# Nanobody variants against ribosomal protein bS20

The target was the small ribosomal subunit protein bS20 from Nitrospirota.

Target sequence: MVTKRTTVKKRSRSVLKRIRQNEKRRLRNQAWRTRIKTVVKKVEELIVKNDKESVKTALNEAIKVINRAASKGIIHKNAASRKISKLMRKLATVN

Starting nanobody, numbered sequentially rather than by an antibody scheme: QVQLVESGGGPVEAGGSLRLSCAASGRPSSIAVAAWFRQAPGKEREFLSVLKGSGGSTSIADSVKGRFTMSRDPAKITVYLQMNGLKPEDTAVYYCAAQVSYRVGGSTRTTGYMDWGQGTQVTVSS

A model of the two together, with the target as the first chain:
Amino acid sequence: MVTKRTTVKKRSRSVLKRIRQNEKRRLRNQAWRTRIKTVVKKVEELIVKNDKESVKTALNEAIKVINRAASKGIIHKNAASRKISKLMRKLATVN
Amino acid sequence: QVQLVESGGGPVEAGGSLRLSCAASGRPSSIAVAAWFRQAPGKEREFLSVLKGSGGSTSIADSVKGRFTMSRDPAKITVYLQMNGLKPEDTAVYYCAAQVSYRVGGSTRTTGYMDWGQGTQVTVSS
Repeated sequence: MVTKRTTVKKRSRSVLKRIRQNEKRRLRNQAWRTRIKTVVKKVEELIVKNDKESVKTALNEAIKVINRAASKGIIHKNAASRKISKLMRKLATVN
Repeated sequence: QVQLVESGGGPVEAGGSLRLSCAASGRPSSIAVAAWFRQAPGKEREFLSVLKGSGGSTSIADSVKGRFTMSRDPAKITVYLQMNGLKPEDTAVYYCAAQVSYRVGGSTRTTGYMDWGQGTQVTVSS
């Protein structure tokens, strides 16, 4: 189909805009997921160290980040609930 | 310095009900996230439930699902654990852990968690 190759339709401006917006959203969502992993890992490491005061501070930040990510639609509210529950279960071991 | 005070425990017969309360000392403005734990004699501390976020979503341990319900005061200053169908194996000291917020000089400060105080004793007789 030579005419299709020489006349291959350029993507419309609306299609190109949608592609750019999708990529921007993907990068933002990935950054949020990375931030969640980072704050959760910090809490878990401090729990293992039994550093009660540092756990308090790290947990406050982790819950804040997880809840904010849920409100922005980065993760589902049920996933946020399960993440917080998992962290709270681990607190039982901190004296 | 925030302390959490659990109350509402006591002796109860099997099949009975109790409602535990958890309140922060001082002058908190709200309780943002709260959790209940228990520790039976000779056992490790067990997670029971967590209430998270302003939406009041809860998660509850399978061991007590269907029998225990967590809630909070509409003003979000006190959280509760409603315990129904109590069994002798529910005998334990019950603890609350919570993140509390309060206002200081127009700012909101958040603190708390894992100040394992005395707890409240629940004793279920057969």

All structures and binding effects described here were computed, not measured.

## Valine 33 to asparagine

With valine 33 changed to asparagine, the binder was predicted to engage the target worse than the starting design did. Val33, in CDR1, had rested against the target's Ile63, whereas the variant could not be placed reliably on the target. A polar amide was probably a poor substitute for a small hydrocarbon side chain facing isoleucine. The starting design remained the running best.

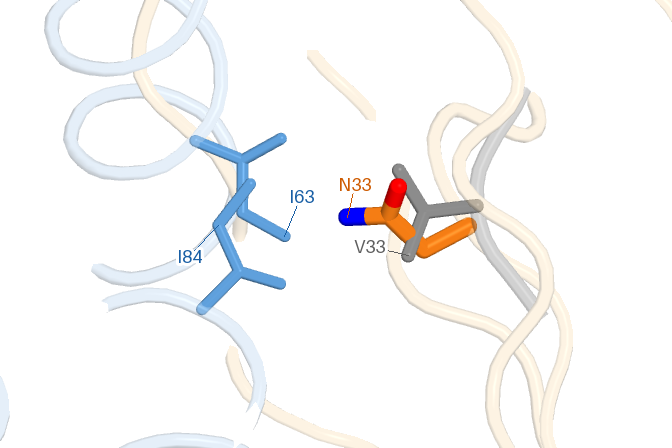
Valine 33 to asparagine, laid onto the earlier pose near target Ile63 and Ile84, with the old side chain gray, the new one orange and target residues blue. The close-ups each come from a single predicted structure, whose polar contacts are dashed; the discussion ignores those that don't recur across predictions.

## Tyrosine 113 to asparagine

Changing tyrosine 113 to asparagine gave a complex that was expected to be less stable. In the running best, this CDR3 ring lay against the target's Leu59 and Ile63. No dependable binding arrangement emerged for the variant, perhaps because the shorter, more polar asparagine could not cover that hydrophobic patch. Tyr113 was kept.

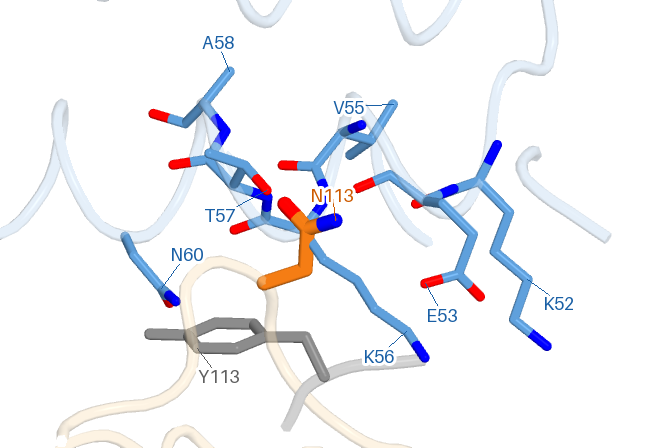
Tyrosine 113 to asparagine, laid onto the earlier pose, with target residues including Val55, Lys56 and Asn60.

## Valine 33 to tryptophan and alanine 35 to valine

Carrying both valine 33 to tryptophan and alanine 35 to valine, the nanobody was predicted to be a weaker binder than the running best. The original CDR1 residues touched the target's Ile63 and Met88, respectively, while the variant's position was uncertain. Both replacements were hydrophobic but larger, so crowding was a plausible cause, although neither could be blamed individually. Both were dropped.

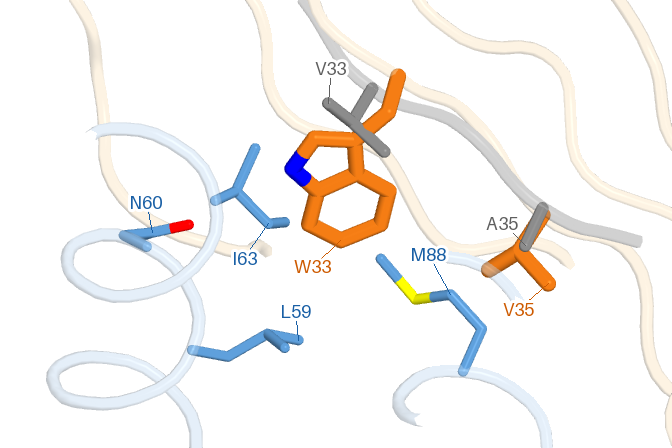
Valine 33 to tryptophan and alanine 35 to valine, with target Leu59, Asn60, Ile63 and Met88.

## Glutamine 99 to threonine

The mutation of glutamine 99 to threonine was classed as affinity-reducing in the prediction. Gln99, in CDR3, had only grazed the target's Asn60, and the variant yielded no trustworthy model of the complex. So faint a contact did not readily explain the loss, though threonine would have had less reach. Gln99 stayed.

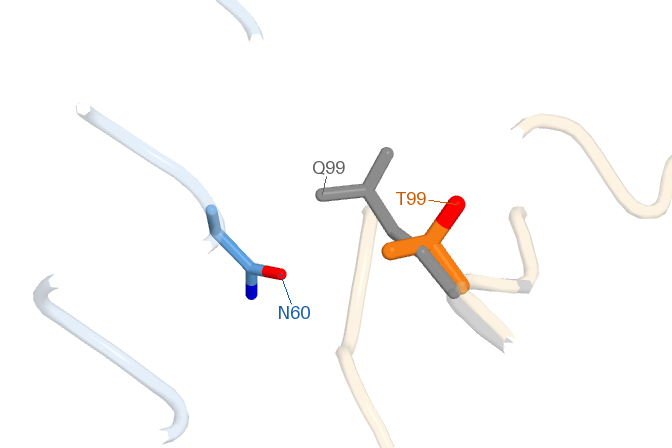
Glutamine 99 to threonine, laid onto the earlier pose beside target Asn60.

## Lysine 52 to isoleucine

Between the running best and the lysine 52 to isoleucine variant, the better predicted binder was the variant, by a wide margin. The binder's Lys52, in CDR2, had lain against the target's Ser81 and Ile84. Isoleucine kept those contacts and added target Ser85. Elsewhere, the backbone of binder Thr110 gained a hydrogen bond to target Asn60, while binder Phe37 and Phe47 lost touch with target Met88.

A compact hydrophobic side chain probably suited the target's Ile84 better, and removing a positive charge may also have helped against a protein rich in lysine and arginine. This variant became the running best.

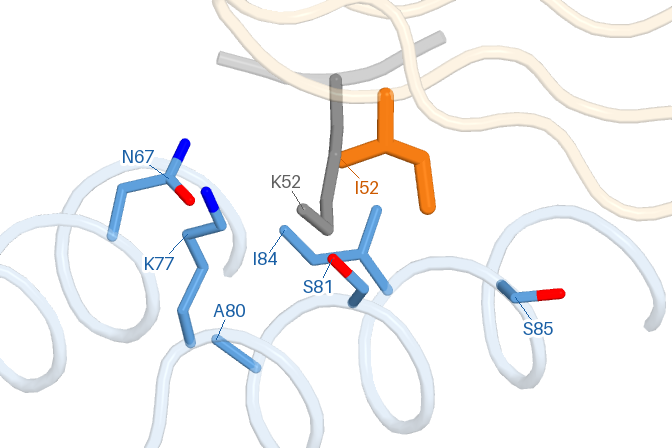
Lysine 52 to isoleucine, with target residues including Ser81, Ile84 and Ser85.

## Isoleucine 52 to phenylalanine and glutamine 99 to aspartate

With isoleucine 52 changed to phenylalanine and glutamine 99 to aspartate, modelled engagement of the target was far worse than for the running best. There, Ile52 met the target's Ser81, Ile84 and Ser85, and Gln99 now hydrogen-bonded to target Asn60 and leaned on target Ile63. The variant could not be positioned with any certainty. The ring may have fitted poorly, or the short, charged aspartate may have failed to replace glutamine, but the two effects could not be separated. Neither mutation was kept.

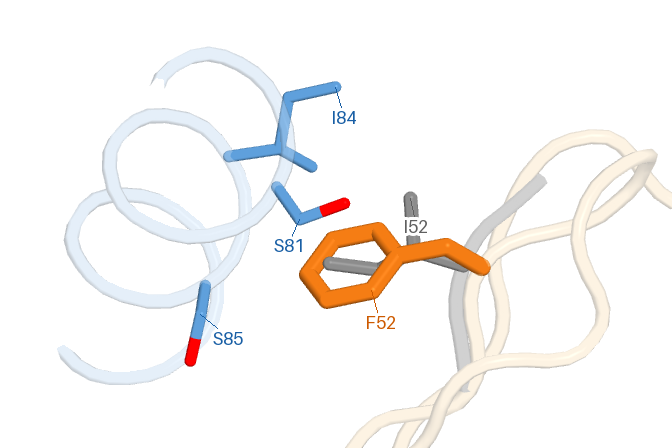
Isoleucine 52 to phenylalanine, laid onto the earlier pose near target Ser81, Ile84 and Ser85.

## Glycine 55 to phenylalanine

Changing glycine 55 to phenylalanine made the computed complex less stable. Gly55, in CDR2, had made no lasting contact, and the new ring reached the target's Ala70 and Lys77. Binder Phe47 also regained target Met88. However, binder Ile52 lost target Ser85, and the backbone hydrogen bond from binder Thr110 to target Asn60 disappeared. In this sequence, accommodating the ring seemed to cost more than its contacts returned, and the running best was unchanged.

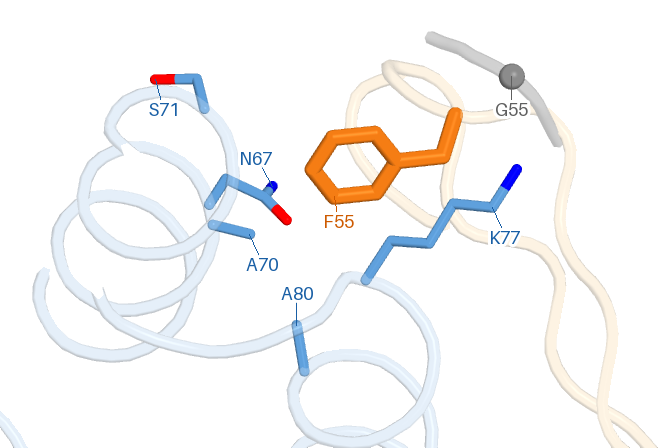
Glycine 55 to phenylalanine, with the old binder laid onto the new pose and target residues including Ala70 and Lys77.

## Isoleucine 52 to methionine

Carrying isoleucine 52 to methionine, the nanobody was expected to bind much more weakly than the running best. Methionine still touched the target's Ser81 and Ile84 but exchanged Ser85 for Ala80. Binder Phe37 and Phe47 regained target Met88, and binder Tyr113 regained target Leu59. Against that, binder Phe37 lost target Leu91, and the hydrogen bonds from binder Arg45 to the target's Ala92 backbone and from binder Thr110 to target Asn60 were gone.

Hydrophobicity alone apparently was not enough here, and the flexible, unbranched methionine may have seated the binder differently. Ile52 was retained.

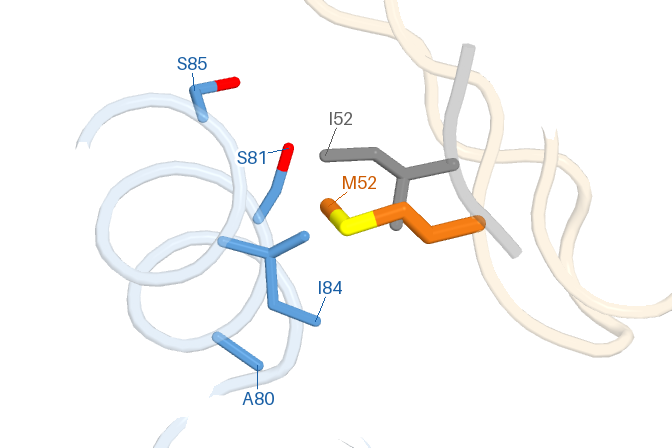
Isoleucine 52 to methionine, with target Ala80, Ser81, Ile84 and Ser85.

## Isoleucine 52 to tyrosine

The mutation of isoleucine 52 to tyrosine was predicted to be strongly affinity-reducing. Tyrosine kept contact with the target's Ser81 and Ile84, though not Ser85, and formed hydrogen bonds to Ser81 and to the backbone at Lys77 and Ser81. Binder Phe37 and Phe47 again met target Met88, but binder Thr110 lost its bond to target Asn60, and binder Met114 lost target Val94.

The new hydrogen bonds evidently did not compensate. As with methionine, a longer side chain seemed to disturb distant parts of the interface, so Ile52 stayed.

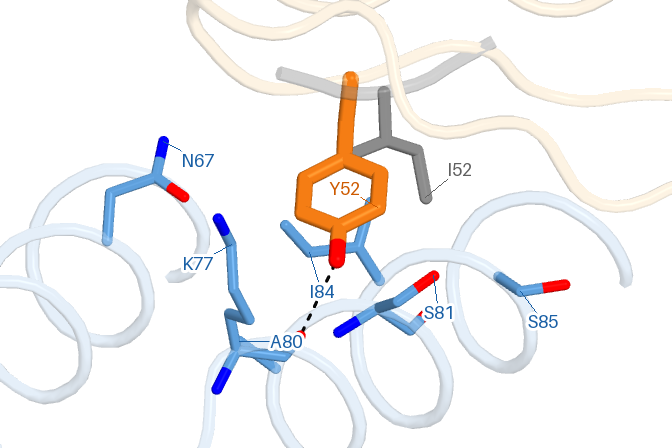
Isoleucine 52 to tyrosine, with target residues including Lys77, Ser81 and Ile84.

## Methionine 114 to glutamine

Of the running best and the methionine 114 to glutamine variant, the running best was by far the better predicted binder. Met114, in CDR3, had nestled among the target's Lys52, Lys56, Leu91 and Val94, and the variant had no reliable docked position. Glutamine is similar in length, so its polarity was the likely problem among aliphatic side chains and the hydrocarbon stems of lysines. Met114 was kept.

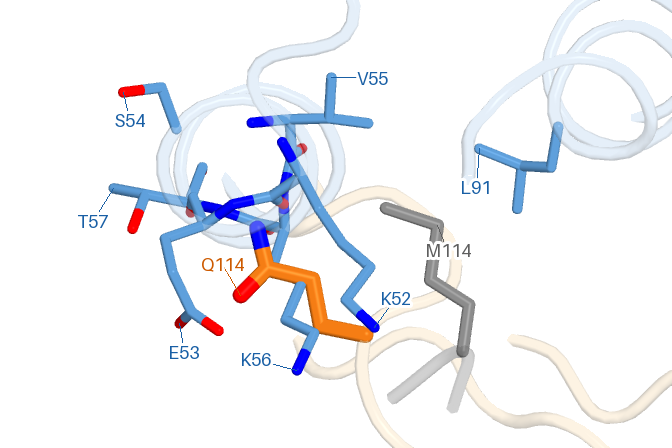
Methionine 114 to glutamine, laid onto the earlier pose, with target residues including Lys52, Val55, Lys56 and Leu91.

## Valine 33 to proline

With valine 33 changed to proline, the target was engaged far worse in the prediction than by the running best. Val33 by then bridged the target's Ile63 and Met88, and the proline variant gave no convincing placement. Although nonpolar, proline restricts the backbone and lacks an amide hydrogen, so it may have distorted CDR1 as well as removing valine's branched shape. It was not carried forward.

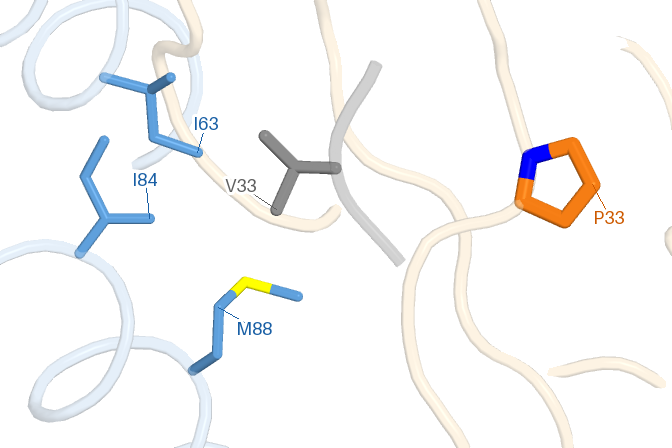
Valine 33 to proline, laid onto the earlier pose near target Ile63, Ile84 and Met88.

## Serine 57 to valine

Changing serine 57 to valine gave a complex expected to be much less stable. Ser57, in CDR2, had only brushed the target's Ser81, whereas valine lay against target Lys77. Farther away, binder Arg45 lost both its contact with target Ala92 and its hydrogen bond to that residue's backbone, and binder Gln99 lost its bond to target Asn60. The bulkier side chain may have shifted the binder, trading established interactions for a peripheral one. Ser57 remained.

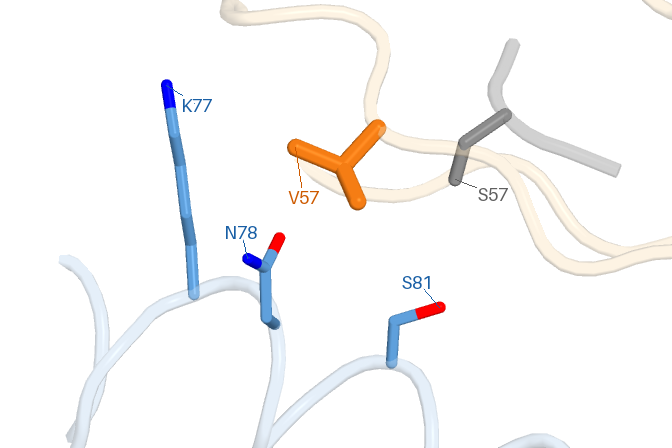
Serine 57 to valine, with target Lys77, Asn78 and Ser81.

## Alanine 34 to proline

Carrying alanine 34 to proline, the nanobody was modelled as a weaker binder than the running best. Ala34, in CDR1, had only marginal contact with the target's Met88, and proline made no steady contact at all. The neighbouring binder residues Val33 and Ala35 both lost Met88, which binder Phe37 and Phe47 picked up. Phe47 also gained target Ser85, while Phe37 lost target Leu91. Proline probably acted indirectly, by reshaping the backbone that presented its neighbours. The mutation was dropped.

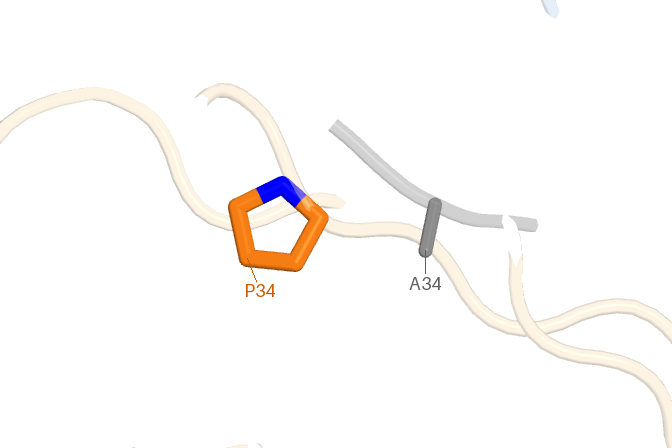
Alanine 34 to proline, with no target residue close enough to be drawn.

## Glycine 55 to phenylalanine and threonine 111 to valine

Together, glycine 55 to phenylalanine and threonine 111 to valine were predicted to be affinity-enhancing. Where Gly55 had offered no stable contact, Phe55 spread across the target's Asn67, Ala70, Lys77, Ala80 and Ser81. Binder Ser54 gained a hydrogen bond to target Asn67, although binder Ile52 lost target Ser85. In CDR3, Val111 only skimmed target Asn60, as threonine had.

Phe55 alone had lowered predicted binding on the same background, so Val111 made the difference between those variants. With it, the ring made broader contact and the bond from binder Thr110 to target Asn60 survived. Val111's own contacts did not explain this, and it was never tried alone, but an effect on loop shape was possible. Both mutations entered the running best.

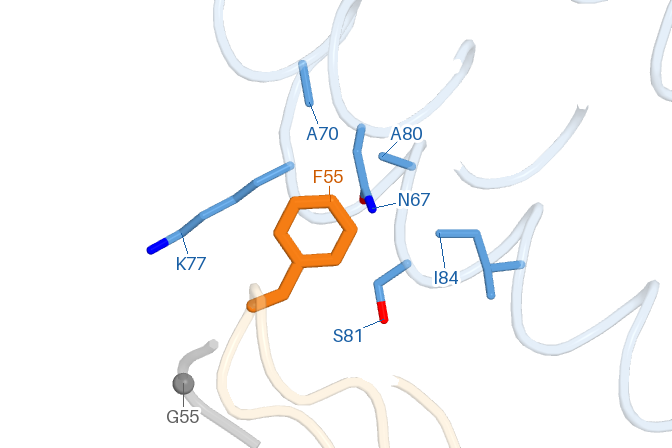
Glycine 55 to phenylalanine, with the old binder laid onto the new pose and target residues including Asn67, Ala70, Lys77, Ala80 and Ser81.

## Glycine 112 to alanine

Between the running best and the glycine 112 to alanine variant, the better computed binder was the variant. Gly112, in CDR3, had hardly reached the target's Lys56 and Asn60, whereas alanine sat against both. Binder Thr110 also gained a further hydrogen bond to target Asn60. The added methyl group probably filled a small gap and may have steadied the loop. This variant became the running best.

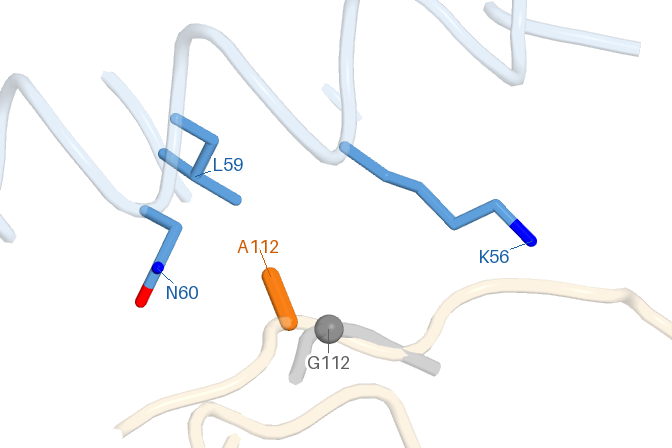
Glycine 112 to alanine, with target Lys56, Leu59 and Asn60.

## Valine 33 to glycine

With valine 33 changed to glycine, predicted engagement fell far below that of the running best. Val33 had pressed against the target's Met88, and glycine held no consistent contact. Binder Ala35 lost Met88 too, and binder Thr110 lost its newly gained hydrogen bond to target Asn60. Removing the side chain likely left a gap and loosened CDR1. Val33 was kept.

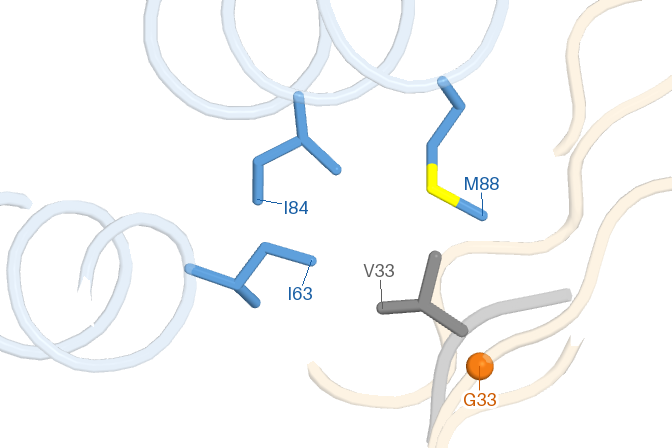
Valine 33 to glycine, with target Ile63, Ile84 and Met88.

## Valine 33 to alanine and serine 57 to valine

Combining valine 33 to alanine with serine 57 to valine made the modelled complex much less stable. Alanine scarcely reached the target's Met88, which Val33 had contacted directly. Ser57 had been hydrogen-bonded to target Ser81, but Val57, lacking a hydroxyl, made no persistent contact. Binder Thr58 gained a hydrogen bond to target Ser85, while binder Ser54 lost its bond to target Asn67 and binder Phe55 lost target Ala70. Either mutation could have contributed, and neither was kept.

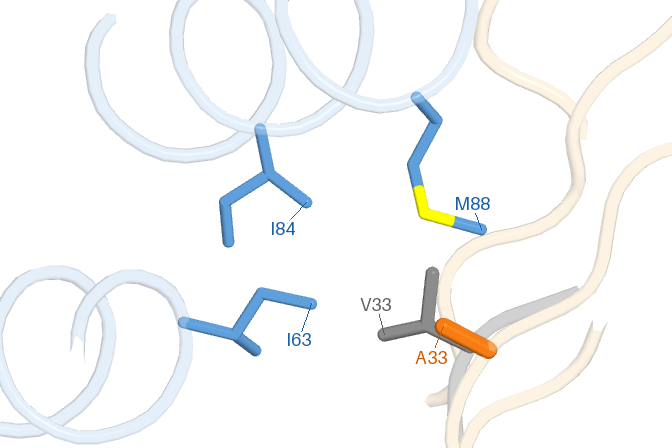
Valine 33 to alanine, with target Ile63, Ile84 and Met88.

## The final design and what the target favored

The best design overall carried lysine 52 to isoleucine, glycine 55 to phenylalanine, threonine 111 to valine and glycine 112 to alanine. It was predicted to bind far better than the starting nanobody, with a confidently modelled interface.

Final sequence: QVQLVESGGGPVEAGGSLRLSCAASGRPSSIAVAAWFRQAPGKEREFLSVLIGSFGSTSIADSVKGRFTMSRDPAKITVYLQMNGLKPEDTAVYYCAAQVSYRVGGSTRTVAYMDWGQGTQVTVSS

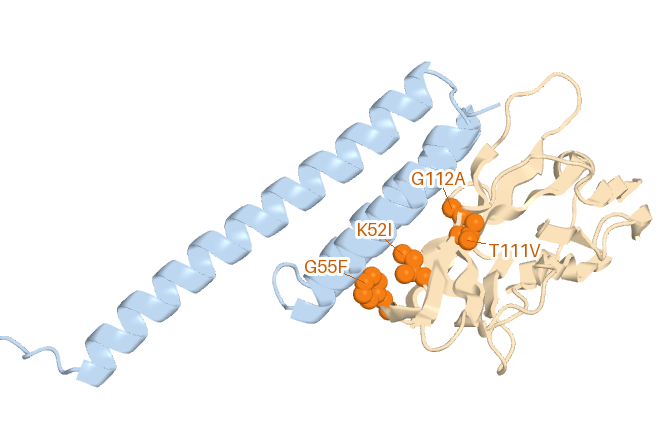
The whole final complex, with the target pale blue, the binder pale orange and the side chains that differ from the start as orange spheres.

The predictions favored closely fitted nonpolar side chains against the target's helices: binder Val33 and a small Ala35 at target Met88, a branched Ile52 at target Ser81 and Ile84, and Met114 among target Lys52, Val55, Lys56, Leu91 and Val94. They also favored the binder's small Ala112 beside target Lys56 and Asn60, and its aromatic Phe55 near target Ala70 and Lys77, the latter only when accompanied by Val111. Binder Tyr113 was preferred to asparagine, although it was not among the final contacts.

Polar binder residues completed the modelled interface, with Gln99 and Thr110 bonding to target Asn60, Ser54 to target Asn67 and Ser57 to target Ser81, while Asp115 formed a salt bridge with target Lys56. From the framework, Arg45 and Trp116 bonded to the backbone near the target's C-terminus, and Phe37, Phe47 and CDR2's Val50 covered the neighbouring helix.

The predictions disfavored polar replacements at binder positions 33, 113 and 114, loss of the side chain at 33, proline at 33 or 34, longer side chains at 52, valine at 57 and threonine at 99. They favored a new local contact mainly when the hydrogen bonds to the target's Asn60 and C-terminal backbone were preserved.